Recognition of a sarcosine oxidase gamma subunit by a helical minibinder

A loop proline, its ring offering a small nonpolar surface among polar neighbours, marked the site addressed on the gamma subunit of sarcosine oxidase from Pseudovibrio. The binder was a helical miniprotein of 70 residues. All structures and binding outcomes described here were computed, and none was measured.

Target sequence: MAFNTTVETLPAMGRFSLRCKRENTVAMSKALGFELPSSISELVRSGNVTALKLGPDEWMLTCPMDGRAKIKEALAAVYADAVHSLTEVSSREVSIRVSGPEAEELLSTSCPRNLRELTVGRGVRTIFDSVQVILTREEQDQFRLDVWRSFVPHVVGLLSVATKEFECGL

Starting binder: GPSEEELEAIEEHREGIEELIEEAEDPELKQEMIEVYENVDNYSLSKLIALYRDFRRGERRYRRRQRRRQ

Predicted structure:
Amino acid sequence: MAFNTTVETLPAMGRFSLRCKRENTVAMSKALGFELPSSISELVRSGNVTALKLGPDEWMLTCPMDGRAKIKEALAAVYADAVHSLTEVSSREVSIRVSGPEAEELLSTSCPRNLRELTVGRGVRTIFDSVQVILTREEQDQFRLDVWRSFVPHVVGLLSVATKEFECGL
Amino acid sequence: GPSEEELEAIEEHREGIEELIEEAEDPELKQEMIEVYENVDNYSLSKLIALYRDFRRGERRYRRRQRRRQ
């Protein structure tokens, strides 16, 4: 069966690290206009905005670049009543999408986590080779890696080598 | 000593090798995986990364050869 998996660097997008105590989560959700995920590793999508719960009090938000101001303004408006931390990290990370029937196996060459357990709609902090990444399963055969910009050439290079090995039947 | 991030990476690789042992089909590779797993503290992170990758490649090649022999 022919190898048919693609690796694509995605365009720039807005990215925020949101932190707040549990009691302020409802206010954050109201300000954002959607319910933040309550379970660690859960990904929620509302229109062009996503929220991934990475820890007890932490979410990573993504949006289109032109949606950044709306998120900042909405959360600033509730800060006095619901203390939180919102840090824009848009320029820090790049998203890489890996899609196709062998995407999981391709990623597994450098990610030791059991990716069969990472079900659709979930994402985690993990490692890819020696690099910390956020890995999300967007669809059954579609994953996203969020990688610090300086490590992108390394991660893409590893994926390229693995792709060539798979294409040659290695 | 190693950073918190390095320790987490080592543990993730230890767990990854354990899973490879459970799924291994090549008896020679399985024995090598077990020896690495039982001695994981003797390896640097960079060595564990390389071994893990080699184990996955070896199992993929072994399974392909076994299918073609049938």
């Amino acid at each position: 069966m022919a190898f048919n998996t693609t690796v694509e660097t995605l365009p720039a997008m807005g990215r925020f690290s949101l932190r707040c105590k549990r009691e302020n989560t409802v206010a954050m959700s109201k300000a954002l206009g959607f319910e933040l995920p309550s379970s660690i590793s859960e990904l929620v999508r509302s229109g062009n905005v996503t929220a991934l719960k990475l820890g007890p009090d932490e979410w990573m938000l993504t949006c289109p670049m032109d949606g950044r101001a709306k998120i900042k303004e909405a959360l600033a408006a509730v800060y006095a009543d619901a203390v939180h931390s919102l840090t824009e990290v848009s320029s820090r990370e790049v998203s890489i999408r890996v899609s196709g029937p062998e995407a999981e196996e391709l990623l597994s060459t450098s990610c030791p986590r059991n990716l069969r357990e990472l079900t659709v709609g979930r994402g985690v902090r993990t490692i890819f080779d020696s690099v910390q990444v956020i890995l999300t399963r967007e669809e059954q055969d579609q994953f996203r890696l969020d990688v610090w910009r300086s490590f992108v050439p390394h991660v893409v290079g590893l994926l390229s080598v693995a792709t060539k090995e798979f294409e040659c039947g290695l | 000593g190693p950073s918190e991030e390095e320790l987490e990476a080592i543990e993730e690789h230890r767990e990854g090798i354990e899973e490879l042992i459970e799924e291994a089909e090549d008896p020679e590779l399985k024995q090598e995986m077990i020896e690495v797993y039982e001695n994981v503290d003797n390896y640097s992170l960079s060595k564990l990364i390389a071994l893990y990758r080699d184990f996955r490649r070896g199992e993929r090649r072994y399974r392909r050869r076994q299918r073609r022999r049938q």

In the starting model, that proline, target P112, lay against H13 from helix 1 of the binder and Y52 from helix 3. Helix 1 also met the target strand bearing T126 and I127, while a row of arginines on helix 3 reached target D129, E105, E165 and the end of the chain. Each mutant was made from, and compared with, the best design at that point, called the parent. Edits always refer to the binder.

1. The S46R mutant was predicted to keep roughly the affinity of the parent. Neither serine nor arginine at this helix 3 position made a lasting contact with the target, so the added charge apparently found no partner. The edit was not retained.

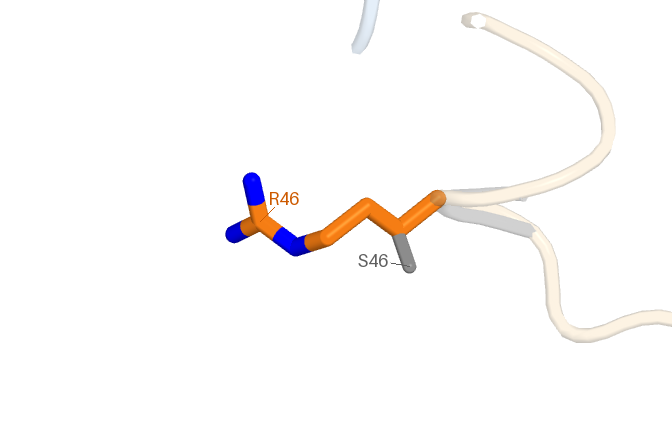
S46R, with no target residue near enough to draw; in the close-ups the old side chain is gray, the new one orange and target residues blue. Only one of the repeated predictions is pictured each time, with dashes for its possible hydrogen bonds; the text follows the consensus of the predictions, so the two can differ.

2. Y52I/R53S seemed to diminish modelled affinity greatly and was discarded. In the parent, Y52 rested on target P112 and hydrogen-bonded to the backbone of S108 and C111, while binder R53 bonded to target S110 and formed a salt bridge with D129. The mutant could not be placed reliably on the target. Both shorter side chains probably fell short of these partners, but their effects were not separated.

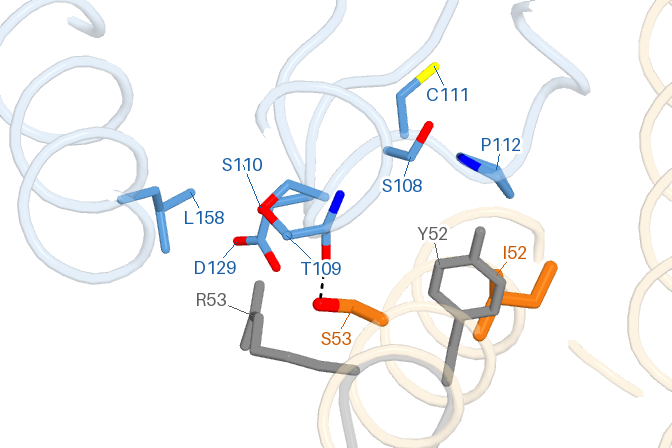
Y52I/R53S with target S108, S110, C111, P112 and D129.

3. The model indicated that H13W/A50R severely weakened the interface, and the parent stood. H13 had lain against target P112, whereas A50, on helix 3, had no regular partner. No dependable arrangement of the complex emerged. Tryptophan may have been too bulky beside the proline, although the new arginine could also have been responsible.

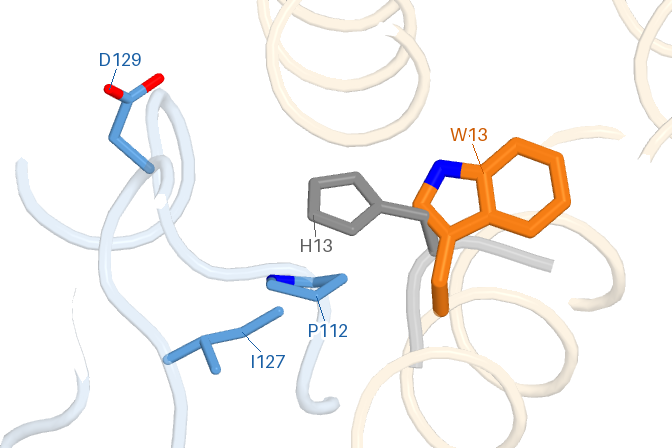
H13W with target P112, I127 and D129.

4. Against the parent, R53Y/R64I was computed to bind far more weakly and was dropped. The edits removed the charge that paired with target D129 and, farther along helix 3, the arginine that hydrogen-bonded to the backbone of target G169. Either loss might have mattered, but the mutant's position was too uncertain to tell.

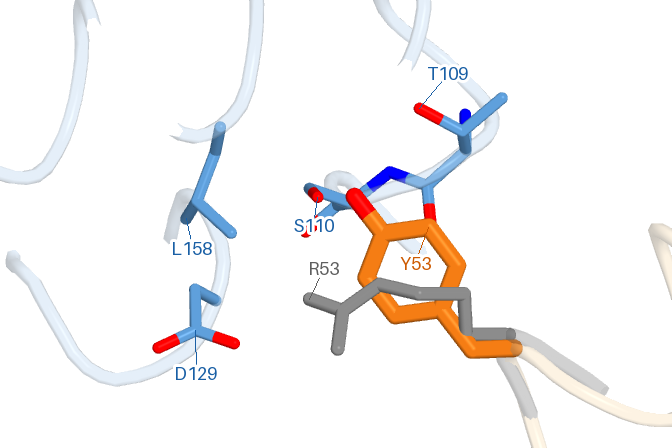
R53Y laid onto the parent's pose, with target T109, S110, D129 and L158.

5. With G16E in place, predicted binding fell steeply, and the edit was rejected. G16, on helix 1, had only grazed target P112, yet its replacement left no convincing binding mode. Glycine probably allowed the helix to approach the loop closely, leaving little room for a long, charged side chain.

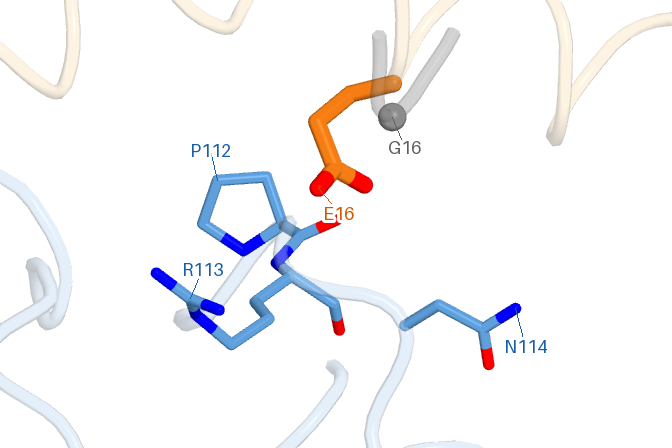
G16E laid onto the parent's pose, with target P112, R113 and N114.

6. Once E19N was made, the parent was far outperformed in predicted binding. Glutamate at this helix 1 position had packed against target N114, which the asparagine merely brushed, so the local contacts did not explain the gain. Elsewhere, binder E8 acquired a hydrogen bond to target Q132 and binder R60 a salt bridge to target E105, suggesting a small adjustment of the whole interface. This mutant became the parent.

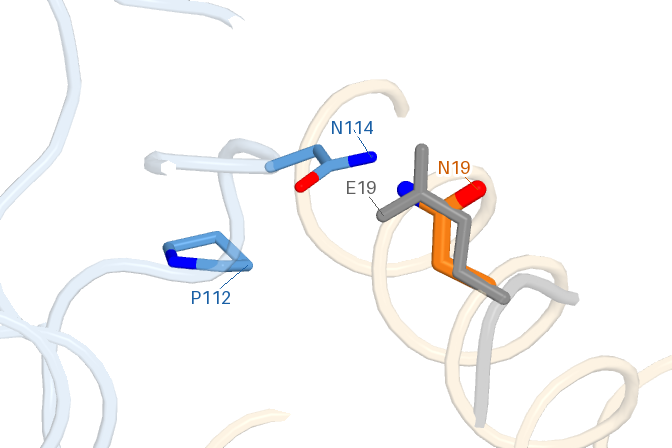
E19N with target P112 and N114.

7. The G16L/R60E mutant was expected to lose much of its affinity and was set aside. R60, on helix 3, had paired with target E105 and E165, leaned on F166 and bonded to the backbone of L170. The mutant had no well-defined placement. Charge repulsion was one plausible cause, and crowding of target P112 by the new leucine was another.

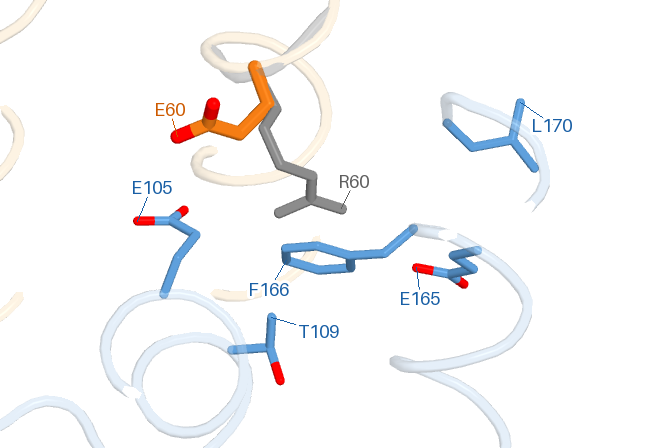
R60E laid onto the parent's pose, with target E105, E165, F166 and L170.

8. E8W/H13Y appeared to enhance predicted affinity, and both edits were carried forward. W8 exchanged the hydrogen bond to target Q132 for packing across the strand residues T126, I127 and Q132. Binder Y13 kept the contact with target P112, added I127 and hydrogen-bonded to the backbone of S110 and D129. Broader aromatic surfaces and a well-placed hydroxyl presumably outweighed the contacts lost between binder A9 and target I127 and between binder R60 and target E105. Neither edit could be credited alone.

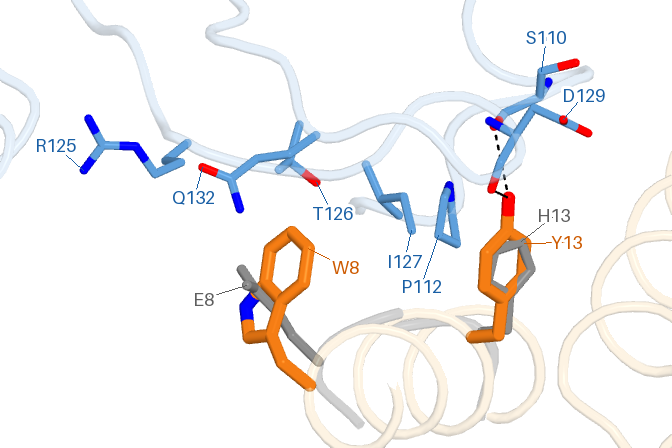
E8W/H13Y with target S110, P112, T126, I127, D129 and Q132.

9. According to the model, E23K/R57F weakened the interface, so the parent was kept. On helix 1, E23 had formed a salt bridge with target R116, and lysine put a like charge there instead. On helix 3, R57 had paired with target E165, whereas phenylalanine only skimmed E165 and L170. Poorer charge complementarity at either site could have accounted for the decline.

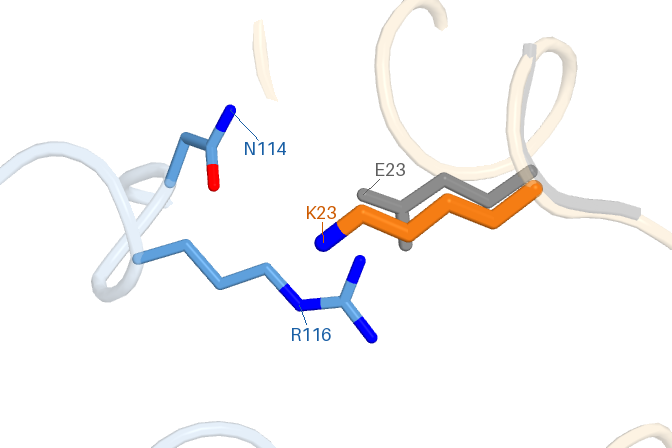
E23K with target N114 and R116.

10. Compared with the parent, E35D was about equivalent in predicted binding and was not adopted. The position lay on helix 2, and neither acid engaged the target consistently. Shortening the side chain while conserving its charge evidently changed little.

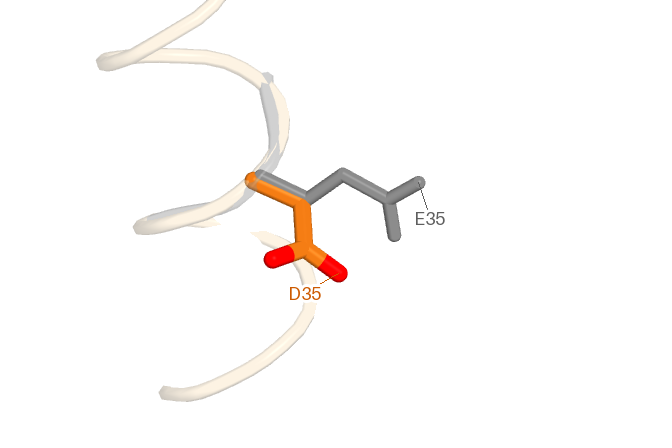
E35D, with no target residue near enough to draw.

11. With Y52F/R56P, computed binding dropped sharply, and the pair was rejected. F52 still lay against target C111 and P112 but lacked the hydroxyl for the backbone hydrogen bonds. Binder P56 gave up the arginine's salt bridge to target E105. Binder R53, R60 and R64 also lost contacts with target S110, F166 and G169, respectively. That spread was consistent with proline distorting helix 3, although the missing hydroxyl may have shared the cost.

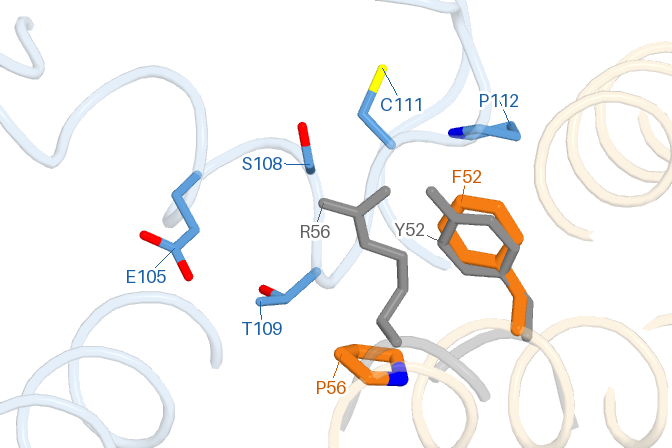
Y52F/R56P with target E105, S108, C111 and P112.

12. When R53K was introduced, the parent was surpassed in modelled binding, and the mutant took its place. Lysine preserved the salt bridge to target D129 and packed against both S110 and D129, although the arginine's hydrogen bond to S110 disappeared. Its smaller charged group may have fitted more comfortably between those residues.

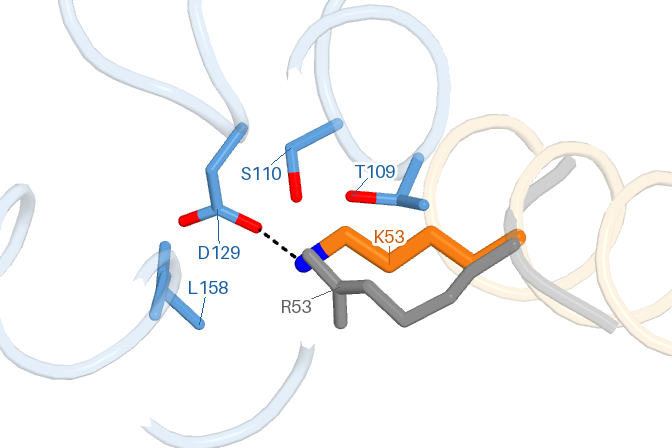
R53K with target T109, S110, D129 and L158.

13. The W8E/Y13H mutant was predicted to lose affinity and was not kept. Restoring these starting residues left E8 without a stable partner, while H13 touched target P112 and I127 but made none of tyrosine's backbone hydrogen bonds. New packing between binder E12 and target T126 apparently did not compensate. The reversal supported the tryptophan and tyrosine as a pair, again without separating them.

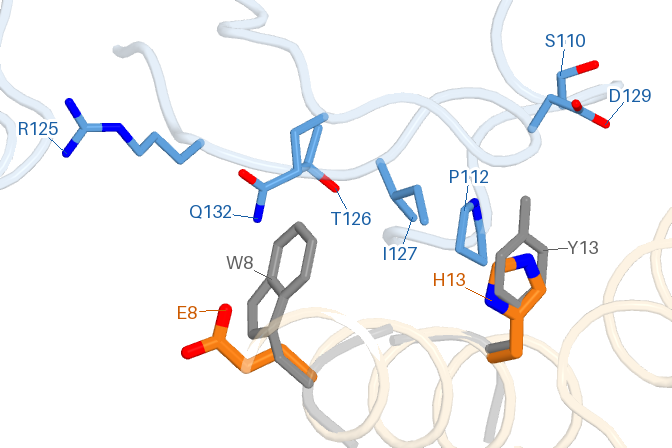
W8E/Y13H with target S110, P112, T126, I127, D129 and Q132.

14. N19Y/R60N seemed to leave computed affinity about intact, and the parent remained. Y19 added a hydrogen bond to the existing contact with target N114. Binder N60 lay against target E105 in place of the arginine's contacts with F166 and L170, and binder R56 lost its salt bridge to target E105. A gain may have offset a loss, or both edits may have mattered little.

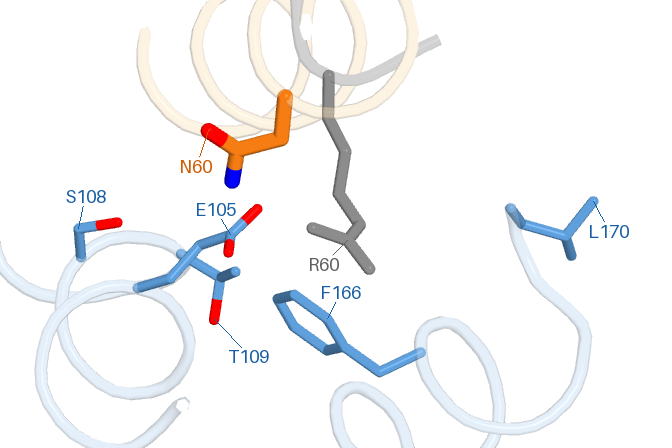
R60N with target E105, F166 and L170.

15. The model showed G16F/I49Y greatly weakening the interface, and the mutant was discarded. I49, on helix 3, had fitted against target D129 and S130, and binder G16 had sat just beside target P112. No trustworthy complex was obtained. Every mutant that replaced the glycine had fared similarly, which pointed to lack of space there, although the larger residue at 49 could have contributed.

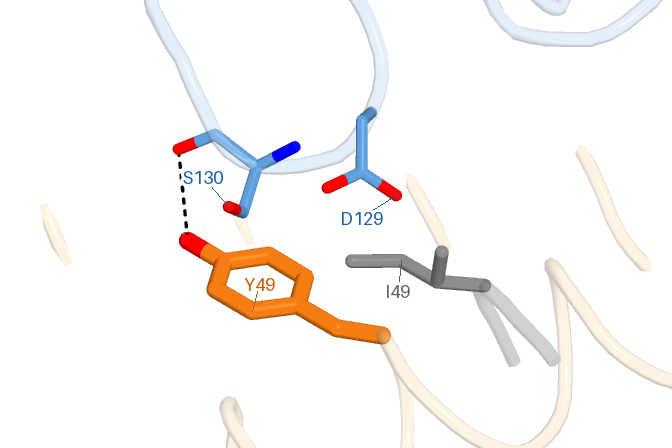
I49Y with target D129 and S130.

16. Relative to the parent, I49A was a weaker binder in the prediction and was dropped. Alanine still reached target D129 but no longer S130, and packing was also lost between binder K53 and target D129 and between binder N19 and target N114. Fresh contacts from binder W8 to target R125, and from binder L45 to target I127 and S130, did not make up the difference. Isoleucine's bulk probably helped to seat helix 3 against this loop.

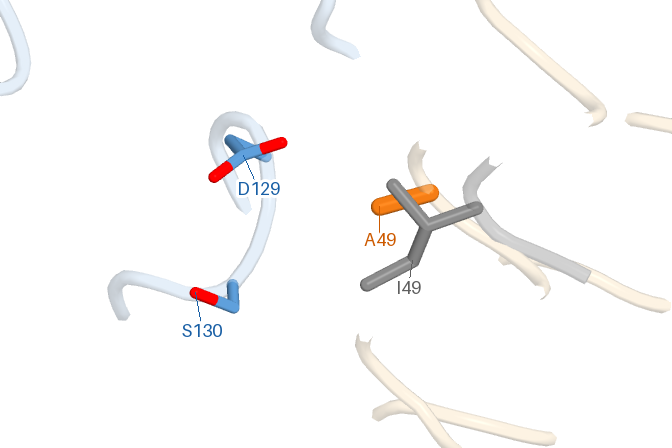
I49A with target D129 and S130.

17. With R60E alone, predicted binding fell, and the parent was retained. Glutamate lost the contacts with target F166 and L170 and sat near the like charge of E105. Binder R56 traded its bridge to target E105 for contacts with the S108 backbone and T109, and binder R64 lost its hydrogen bond to target G169. Because neutral asparagine had been tolerated at 60, albeit alongside N19Y, repulsion seemed a likelier cause than the absence of arginine itself.

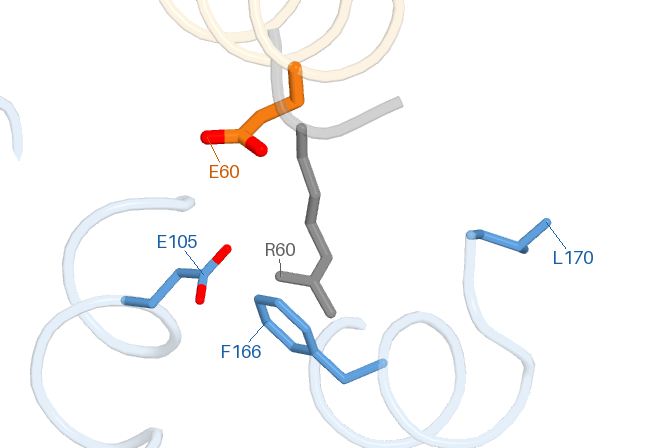
R60E with target E105, F166 and L170.

18. When N19Q was made, the parent was roughly matched in predicted binding and stayed in place. Glutamine lay against target N114 as asparagine had, suggesting that the site accepted a neutral amide of either length.

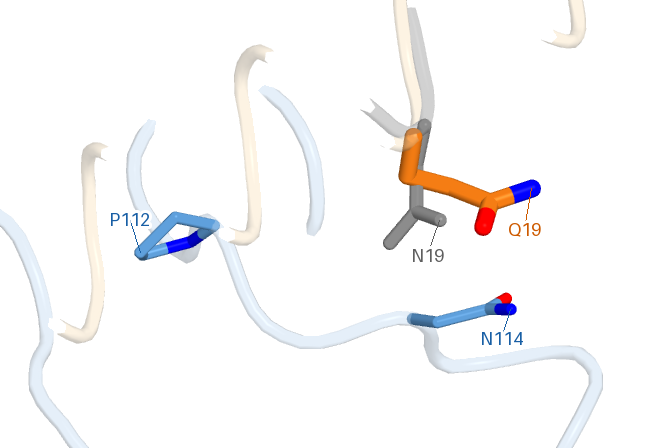
N19Q with target P112 and N114.

19. The E12L mutant was expected to keep about the parent's affinity and was not adopted. On helix 1, E12 had formed a salt bridge with target R113, hydrogen-bonded to T126 and touched I127. Leucine packed against T126 and I127, while binder W8 gained target R125 and binder N19 lost target N114. Nonpolar contact with the strand may have balanced the lost polar interactions.

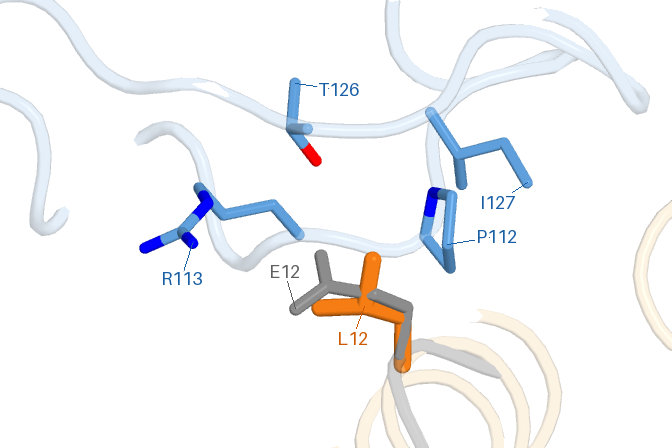
E12L with target P112, R113, T126 and I127.

The best design overall was mutant 12, which carried E8W/H13Y/E19N/R53K. It was predicted to bind far better than the starting design, and its interface was modelled with confidence.

Final binder: GPSEEELWAIEEYREGIENLIEEAEDPELKQEMIEVYENVDNYSLSKLIALYKDFRRGERRYRRRQRRRQ

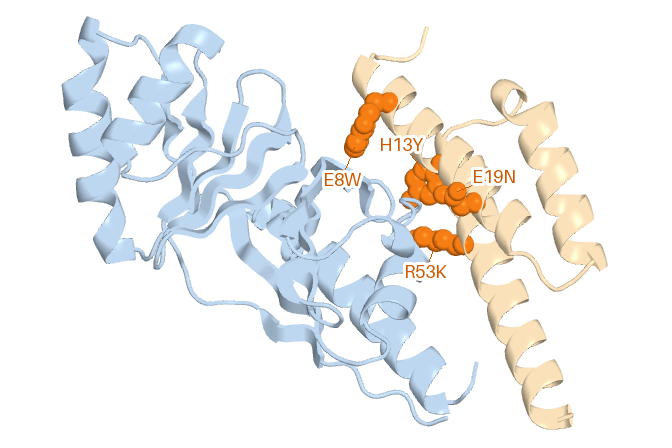
The final complex, with the target pale blue, the binder pale orange and the side chains of E8W/H13Y/E19N/R53K as orange spheres.

The predictions favored a binder that flanked target P112 with tyrosines at 13 and 52, each combining ring packing with hydrogen bonds to the target backbone, and that laid a tryptophan at 8 across target T126, I127 and Q132. The evidence for these aromatic residues came only from paired edits. Single edits supported glycine at 16, isoleucine over alanine at 49, lysine over arginine at 53 opposite target D129, and a neutral amide over glutamate at 19. Position 12 accepted either glutamate or leucine, and the edits at 35 and 46, which lacked steady contacts, made little difference.

Farther out, the predictions favored complementary charge, with binder R56 and R57 facing target E105 and E165, and binder R60 and R64 reaching the end of the target chain. They disfavored a large side chain at 16 and an acid at 60. On the less direct evidence of paired edits, they also disfavored proline within helix 3 and a positive charge at 23 beside target R116.